# A nanobody against a PaaI family thioesterase, mutant by mutant

Let's begin with the surface that the binder covers. It belongs to a PaaI family thioesterase from Alphaproteobacteria, and it runs from a helix near the start of the chain across several strands and their neighbouring loops. Charged, polar and hydrophobic side chains all lie within it.

Here is the target, which may be one domain of a larger protein: MTNEEFVDLLNRHPQPCATTLGQTLITVDQEAGRALSTFVAKPEFCHSKIIVQGGFLTGMVDTVMTQALFAIMGLDFVVPTLELKVSFLAPANPGILRGEGEVLRHGKHIAFLEGTLFNEGGAKLVRASATVRIFPKPPRN

And here is our starting binder, a 113-residue nanobody: DVQLQASGGGSVQAGGSLRLSCVASQNVSIFRWMGWYRQVPGSQRERVALIYGSNTIYAGSVEGRFTISRDNAKNSIYLQMNNLKPEDSAVYYCRAMTRSDYWGQGTQVTVSS

Predicted complex (target, then binder):
């Protein structure tokens, strides 16, 4: 499957949380384990008039990091997050955000991920790292 | 390949209303989000409104005066502009996003005092 075919597959069949977060997957690198996405930060995500709550940004960066892992491993796995550290570098406003995810290292059972969110103008909003567990998906029917 | 055609611009006095339309060459349901941007000469395009599903986002300068909407049956989005001000004068562009980024040609809005 080409990188472009992988992107098109995920965008056609998004996880429910990706839909809520307004995610569009833009590119992947299946060899390096990288993903680039945009997100739509909705006004409902704000804890104040125009400032997006950190929890929604956390969900966005977690999503793009996980997609970087799926790019390198394929979709026959469940990858629950064990630990997630997020540094909030600047306030985010409603609008379009950009996210980048990368697999730092993965083995059979564990992966280490990192990610960054940017505003539409390119300023860094979030830096994150994650540790995730890797399980095979159960067989279908 | 997607083409976007914006229309509905024109000249109006301050306090007036206009309704912009943007027709897509394909079913608008394929887009993750669509929106309206505007540009005055010598400036960058600024985001005016976005629509994503049933959700909308507006620039602070137009909130309460402008409304974005979508009509899937007509493959269109709209921008209803009420209580127009001279600072709303610009070329208005529609934009749509899938994996690719699509822009319409633009439609001029001129608001006189």
């Amino acid at each position: 499957m080409t990188n472009e075919e992988f992107v098109d597959l995920l965008n056609r069949h998004p996880q429910p949380c990706a839909t809520t977060l307004g995610q569009t997957l833009i590119t992947v690198d299946q060899e390096a384990g990288r993903a680039l996405s945009t997100f739509v930060a909705k006004p409902e995500f704000c804890h104040s008039k125009i400032i997006v709550q950190g929890g929604f940004l956390t969900g966005m960066v977690d999503t793009v990091m996980t997609q970087a892992l799926f790019a390198i491993m394929g979709l026959d796995f469940v990858v629950p997050t064990l630990e997630l550290k997020v540094s909030f570098l600047a306030p985010a406003n409603p609008g379009i955000l950009r996210g980048e995810g990368e697999v730092l290292r993965h083995g059979k059972h564990i992966a280490f991920l990192e990610g960054t969110l940017f505003n539409e103008g390119g300023a860094k909003l979030v830096r994150a790292s994650a540790t995730v567990r890797i399980f095979p998906k159960p067989p279908r029917n | 390949d997607v083409q976007l055609q914006a229309s509905g611009g024109g000249s109006v006095q301050a306090g007036g209303s206009l309704r912009l339309s943007c027709v897509a060459s394909q079913n608008v349901s394929i887009f993750r989000w669509m929106g309206w941007y505007r540009q005055v000469p010598g400036s960058q395009r600024e985001r005016v409104a976005l629509i994503y599903g049933s959700n909308t986002i507006y620039a602070g300068s137009v909130e309460g005066r402008f409304t974005i909407s979508r009509d899937n049956a007509k493959n269109s989005i709209y921008l209803q502009m009420n209580n127009l001000k001279p600072e709303d004068s610009a070329v208005y562009y529609c934009r749509a996003m899938t994996r690719s980024d699509y822009w319409g040609q633009g439609t001029q809005v001129t608001v006189s005092s």

No experiment stands behind what follows: structures and binding effects alike are computed predictions. Residues are numbered sequentially along each chain, without an antibody numbering scheme, and the CDRs are the nanobody's three variable loops. Every mutation is in the binder. Each mutant is built from the best design so far, the incumbent, and compared with it. Our first incumbent is the starting nanobody, which cannot be placed on the target with confidence.

## 1. N55F

N55F, in CDR2, ranks lower than the incumbent. A small polar amide becomes an aromatic ring, which generally needs a nonpolar surface to lie against. Neither version has a reliable placement, so we cannot say what the ring meets, and we keep the asparagine.

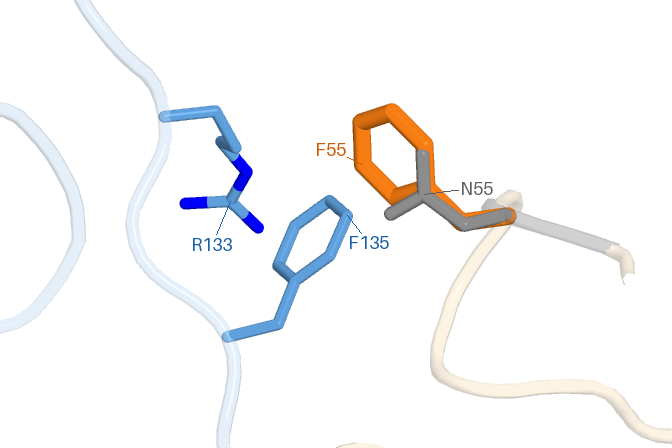
N55F near target R133 and F135, with the old binder laid onto the new pose, the old side chain gray, the new one orange and target residues blue. In every panel, a dashed line is a polar contact in that particular model; only those that persist from model to model count as bonds in the text.

## 2. N55R+M97F

The pair N55R+M97F scores below the incumbent. It puts a long, positively charged side chain in CDR2 and swaps a flexible methionine for a rigid ring in CDR3. The binding position stays uncertain, and this comparison cannot separate the two effects. The pair is set aside.

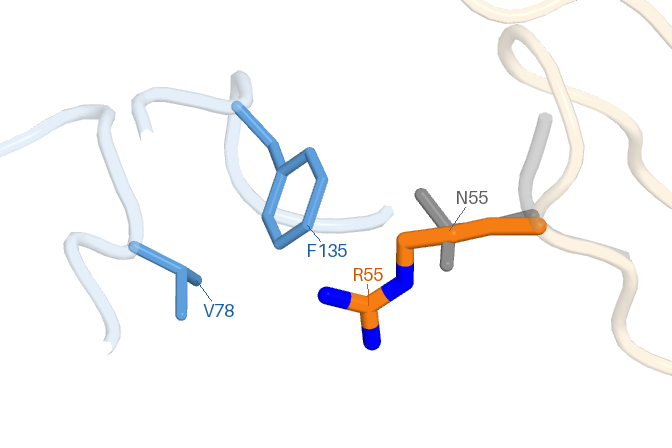
N55R near target V78 and F135, with the old binder superposed on the new pose.

## 3. R32Y+W33Y

Next comes R32Y+W33Y, which is inferior by the score. These adjacent CDR1 mutations remove a positive charge and trade tryptophan's double ring for a smaller one. Tyrosine is common in antibody interfaces, but here we have no trustworthy contacts to interpret. R32 and W33 stay.

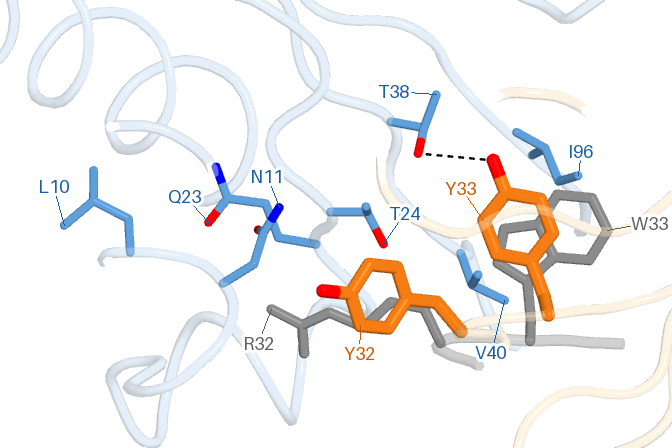
R32Y+W33Y with target residues including N11, Q23, T24, V40 and I96.

## 4. Y52S

With Y52S, predicted affinity is lower. This CDR2 position keeps a hydroxyl group but loses its whole aromatic ring, and with it much of the surface it could bury. Whether that matters is unclear, since neither design is convincingly docked. We retain the tyrosine.

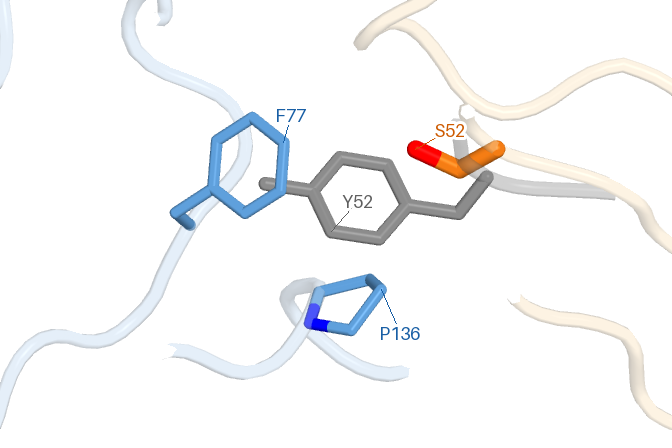
Y52S near target F77 and P136, with the old binder overlaid on the new pose.

## 5. I57T+T98R

Together, I57T+T98R are predicted to destabilize the complex. Threonine preserves isoleucine's branched shape in CDR2 while making it smaller and more polar, and arginine adds length and charge to CDR3. With the placement unresolved, we cannot blame either one, and neither is kept.

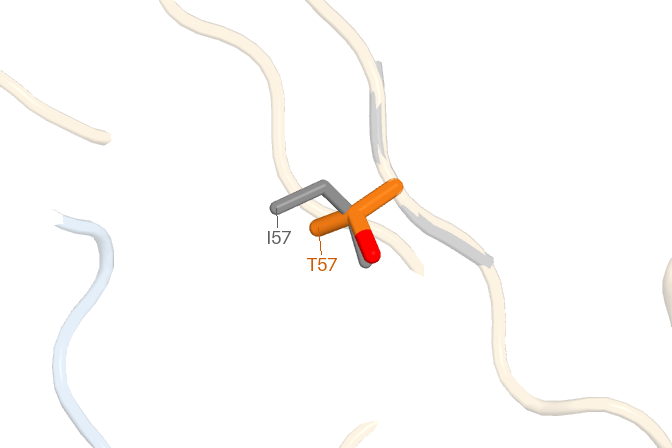
I57T, with the old binder laid onto the new pose and no target residue close enough to draw.

## 6. L50P+Y52L

L50P+Y52L ranks below the incumbent. Both mutations sit in CDR2, where proline restricts the backbone and removes its hydrogen-bond donor, while leucine replaces a flat ring with a branched hydrocarbon. The modelled contacts are too uncertain to explain the result, and the incumbent stands.

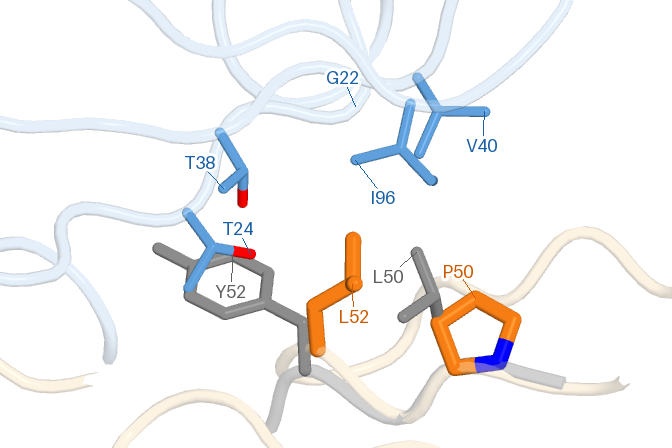
L50P+Y52L near target G22, T24, T38, V40 and I96, with the old binder superposed on the new pose.

## 7. R99W

For R99W, in CDR3, the predicted affinity is lower than the incumbent's. Tryptophan offers a broad surface, but it cannot form salt bridges as arginine can. We have no dependable partner for either side chain at this point, so R99 stays without a structural explanation.

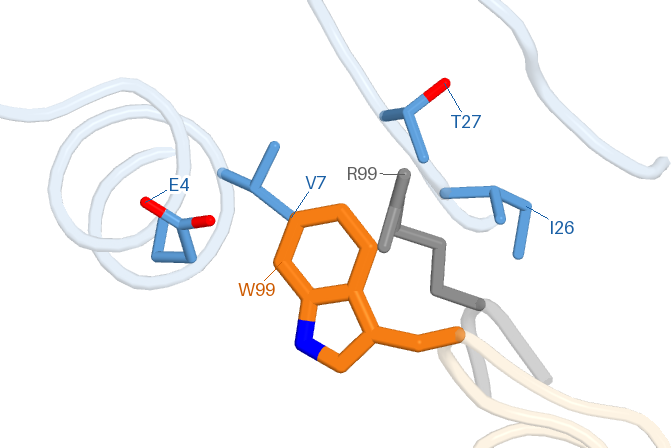
R99W near target E4, V7, I26 and T27, with the old binder overlaid on the new pose.

## 8. W33E

W33E is inferior to the incumbent by the score. A large aromatic residue in CDR1 becomes an acid, which is costly to bury without a compensating partner. That is general chemistry only, because this mutant has no settled position on the target. The tryptophan remains.

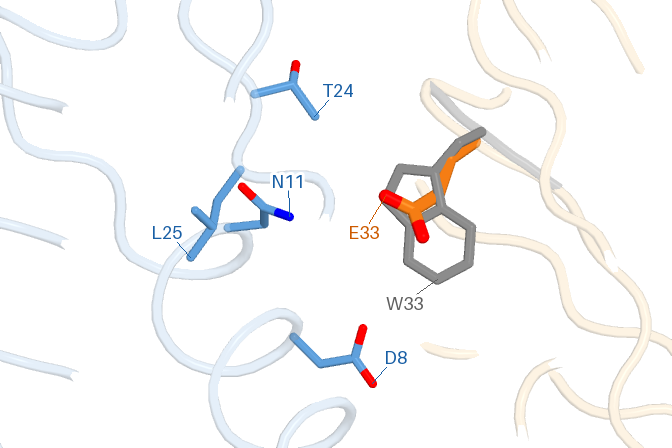
W33E near target D8, N11, T24 and L25, with the old binder laid onto the new pose.

## 9. Y52W

Back in CDR2, Y52W scores below the incumbent. We have now seen a smaller side chain and a larger one tested alone here, and tyrosine outranks both. That may reflect a preference for its size and shape, though no reliable geometry confirms it. We stay with Y52.

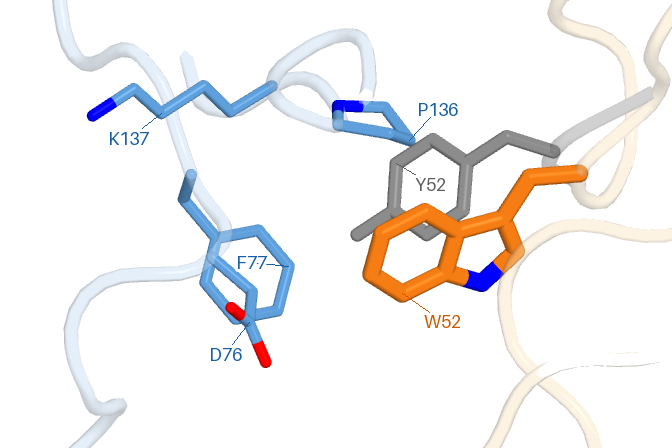
Y52W near target D76, F77, P136 and K137, with the old binder superposed on the new pose.

## 10. I57V+R99K

I57V+R99K is predicted to destabilize the complex. Both substitutions are conservative: valine is one carbon smaller in CDR2, and lysine preserves the charge in CDR3 with fewer hydrogen-bond donors. The docking is still too doubtful to show which difference counts, and both are dropped.

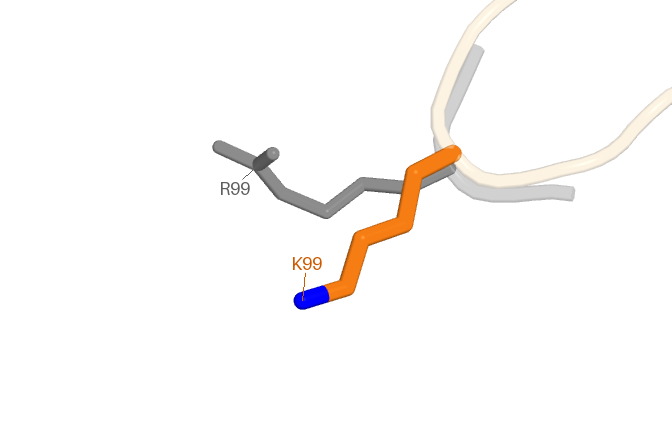
R99K, with the old binder overlaid on the new pose and no target residue near enough to show.

## 11. R95Q

R95Q, at the base of CDR3, ranks lower. Glutamine can still form hydrogen bonds, but it is shorter and neutral. We cannot point to a lost interaction while the binder's orientation is in doubt, and the arginine is carried forward.

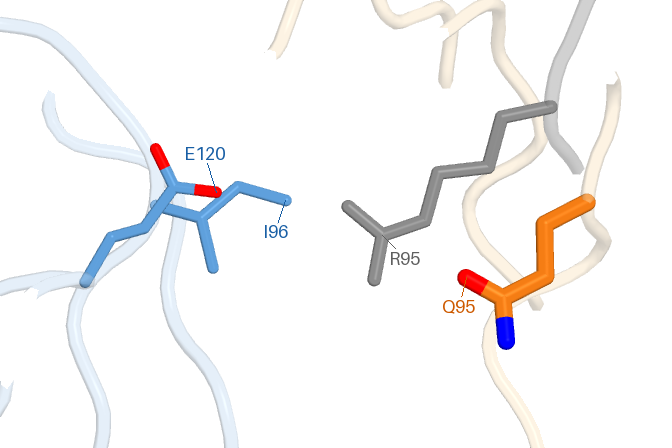
R95Q with target I96 and E120.

## 12. R32V

Predicted affinity is lower with R32V. This time the CDR1 arginine changes alone, to a short hydrophobic side chain with neither its reach nor its charge. No credible interface emerges to tell us why, so the starting sequence remains the incumbent.

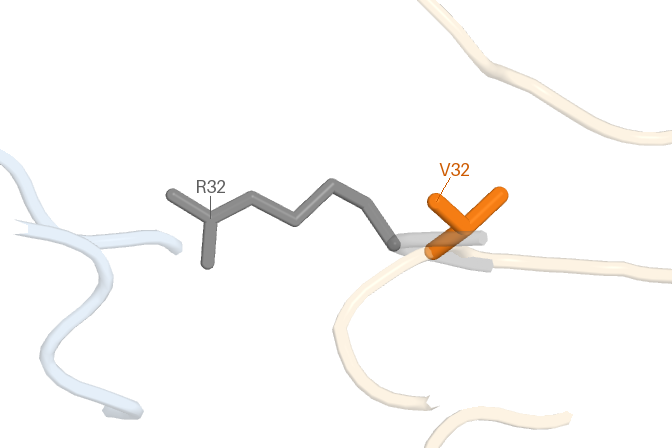
R32V, with the old binder laid onto the new pose and no target residue within drawing range.

## 13. M97F

M97F scores far above the incumbent and takes its place. With methionine at this CDR3 position, the binder had no reliable placement. With phenylalanine it has one, and the ring rests against target T24 and I26, both on a strand.

Why might that suit the target? Isoleucine and the methyl group of threonine offer nonpolar surface, and a rigid ring can plausibly cover it while giving up less freedom than methionine would. Recall that M97F also appeared in mutant 2, alongside N55R, and that pair ranked lower. Its benefit evidently depends on the rest of the binder, and a losing pair can hide a useful mutation.

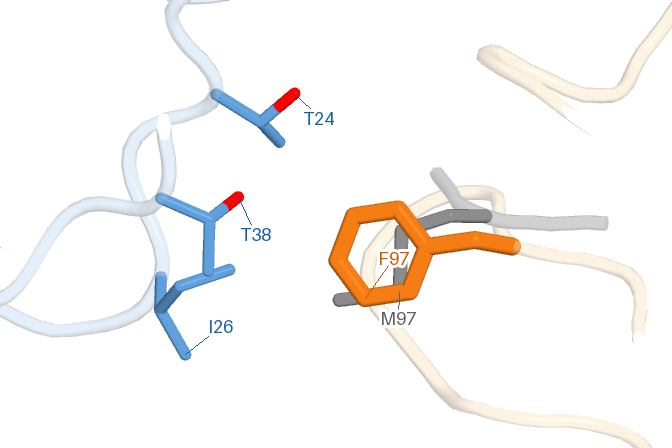
M97F with target T24, I26 and T38.

## 14. R32K+R99Y

On the new incumbent, R32K+R99Y is inferior by the score. In CDR1, R32 only grazes target Q23 and T24, and K32 makes similarly faint contact with N11 and T24.

The larger change is in CDR3. Binder R99 forms salt bridges with target E4 and D8, lies against V7 and I26, and hydrogen-bonds to the backbone of I26. Tyrosine gives up all of these for contact with N11 and T24. Losing that network is the likeliest cause, although the mutations are not isolated here. It would fit the earlier mutants carrying tryptophan or lysine at 99, since neither reproduces arginine's combination of charge, reach and hydrogen bonding. We keep the M97F design.

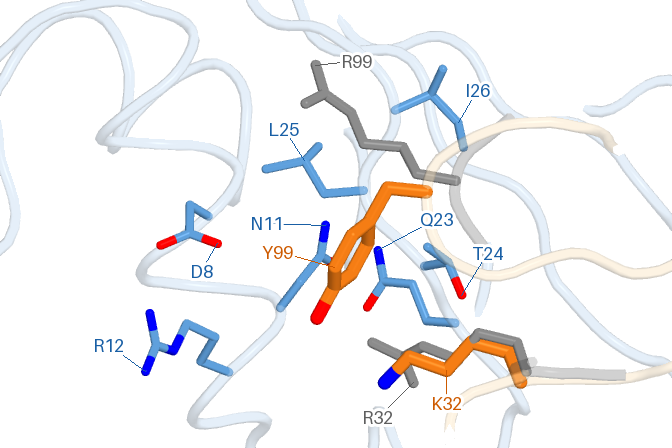
R32K+R99Y with target residues including D8, N11, Q23, T24 and I26.

## 15. V28I+R32K

V28I+R32K, both in CDR1, ranks higher and becomes the incumbent. Neither valine nor isoleucine at 28 makes a lasting contact with the target. At 32, arginine's glancing contact gives way to two hydrogen bonds from lysine, one to the backbone of target Q23 and one to T24.

Lysine's compact amino group may fit these polar partners more easily. But K32 did not make those bonds in mutant 14, and I28 could be influencing the shape of the loop. The credit belongs to the pair, and both are carried forward.

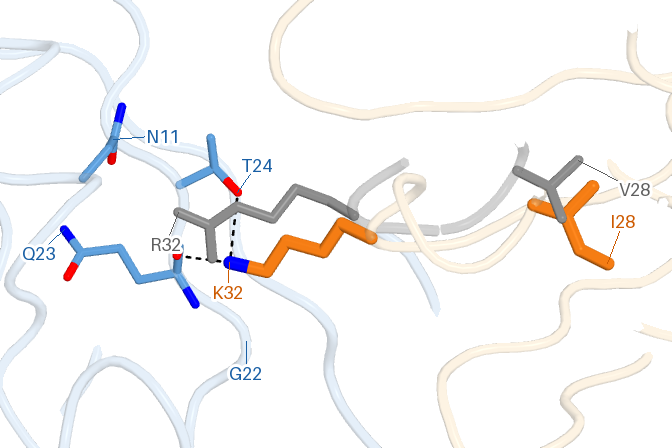
V28I+R32K with target N11, G22, Q23 and T24.

## 16. L50Q+N55D

L50Q+N55D, in CDR2, scores far below the incumbent. Beforehand, binder L50 sits against target I96 and binder N55 against target K42. Afterwards, the binder can no longer be placed with confidence.

Glutamine puts a polar group where two hydrophobic side chains met, which may be costly. You might expect aspartate to pair with K42, but we have no dependable evidence that it does. We cannot divide the loss between the two mutations, and neither is kept.

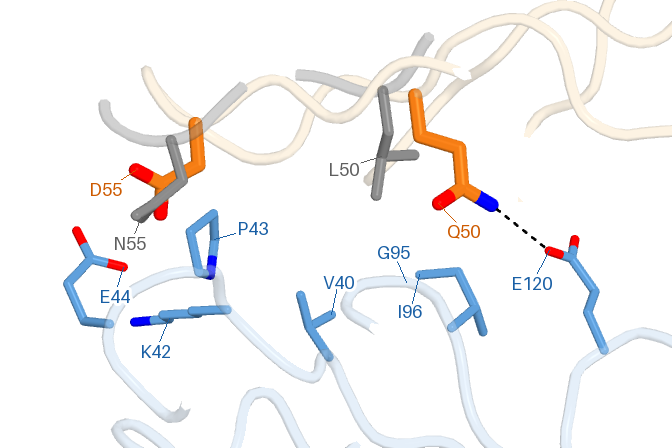
L50Q+N55D with target residues including V40, K42, P43 and I96.

## What this target wants from a binder

The best design carries V28I+R32K+M97F and ranks far higher than the start, with an interface predicted at moderate confidence.

Its sequence is: DVQLQASGGGSVQAGGSLRLSCVASQNISIFKWMGWYRQVPGSQRERVALIYGSNTIYAGSVEGRFTISRDNAKNSIYLQMNNLKPEDSAVYYCRAFTRSDYWGQGTQVTVSS

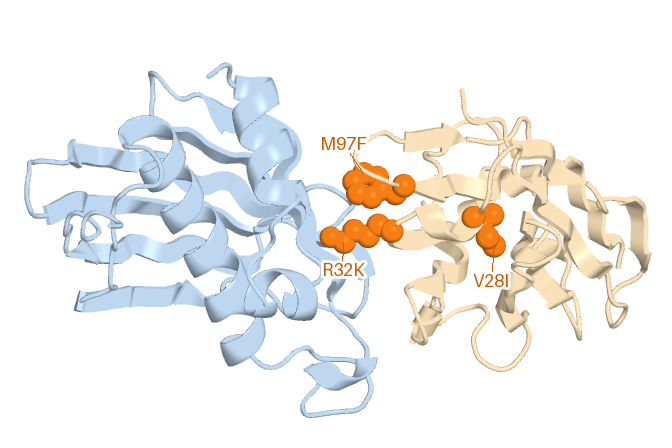
The whole final complex, with the target pale blue, the binder pale orange and the side chains that differ from the start as orange spheres.

The predictions favor an aromatic ring at binder position 97, over target T24 and I26, which is the one gain we can assign to a single mutation. Nearby, they favor arginine at 99, reaching the acidic E4 and D8 and the backbone of I26. Lysine at 32, introduced together with isoleucine at 28, supplies hydrogen bonds to Q23 and T24.

The rest of the modelled interface comes from the starting sequence. Binder W33 and L50 provide hydrophobic cover for target I96. Binder Y52 lies against G22, V40 and K42, N55 against K42, and I57 against P43, P94 and G95. Target E120 receives salt bridges from binder R95 and framework R47, plus a hydrogen bond from framework Y37, and R47 also bonds to the backbone of P94. Neither framework residue was mutated, so their importance is inferred from the structure alone.

As for what to avoid, the predictions disfavor removing the arginines at 95 and 99, making the cover over I96 polar, and resizing Y52. They also give no support to added bulk or charge at 55. Much of that evidence comes from paired mutations or uncertain placements, so treat it as provisional. Overall, they favor nonpolar side chains over the target's exposed isoleucines and long, positive side chains that reach its acids.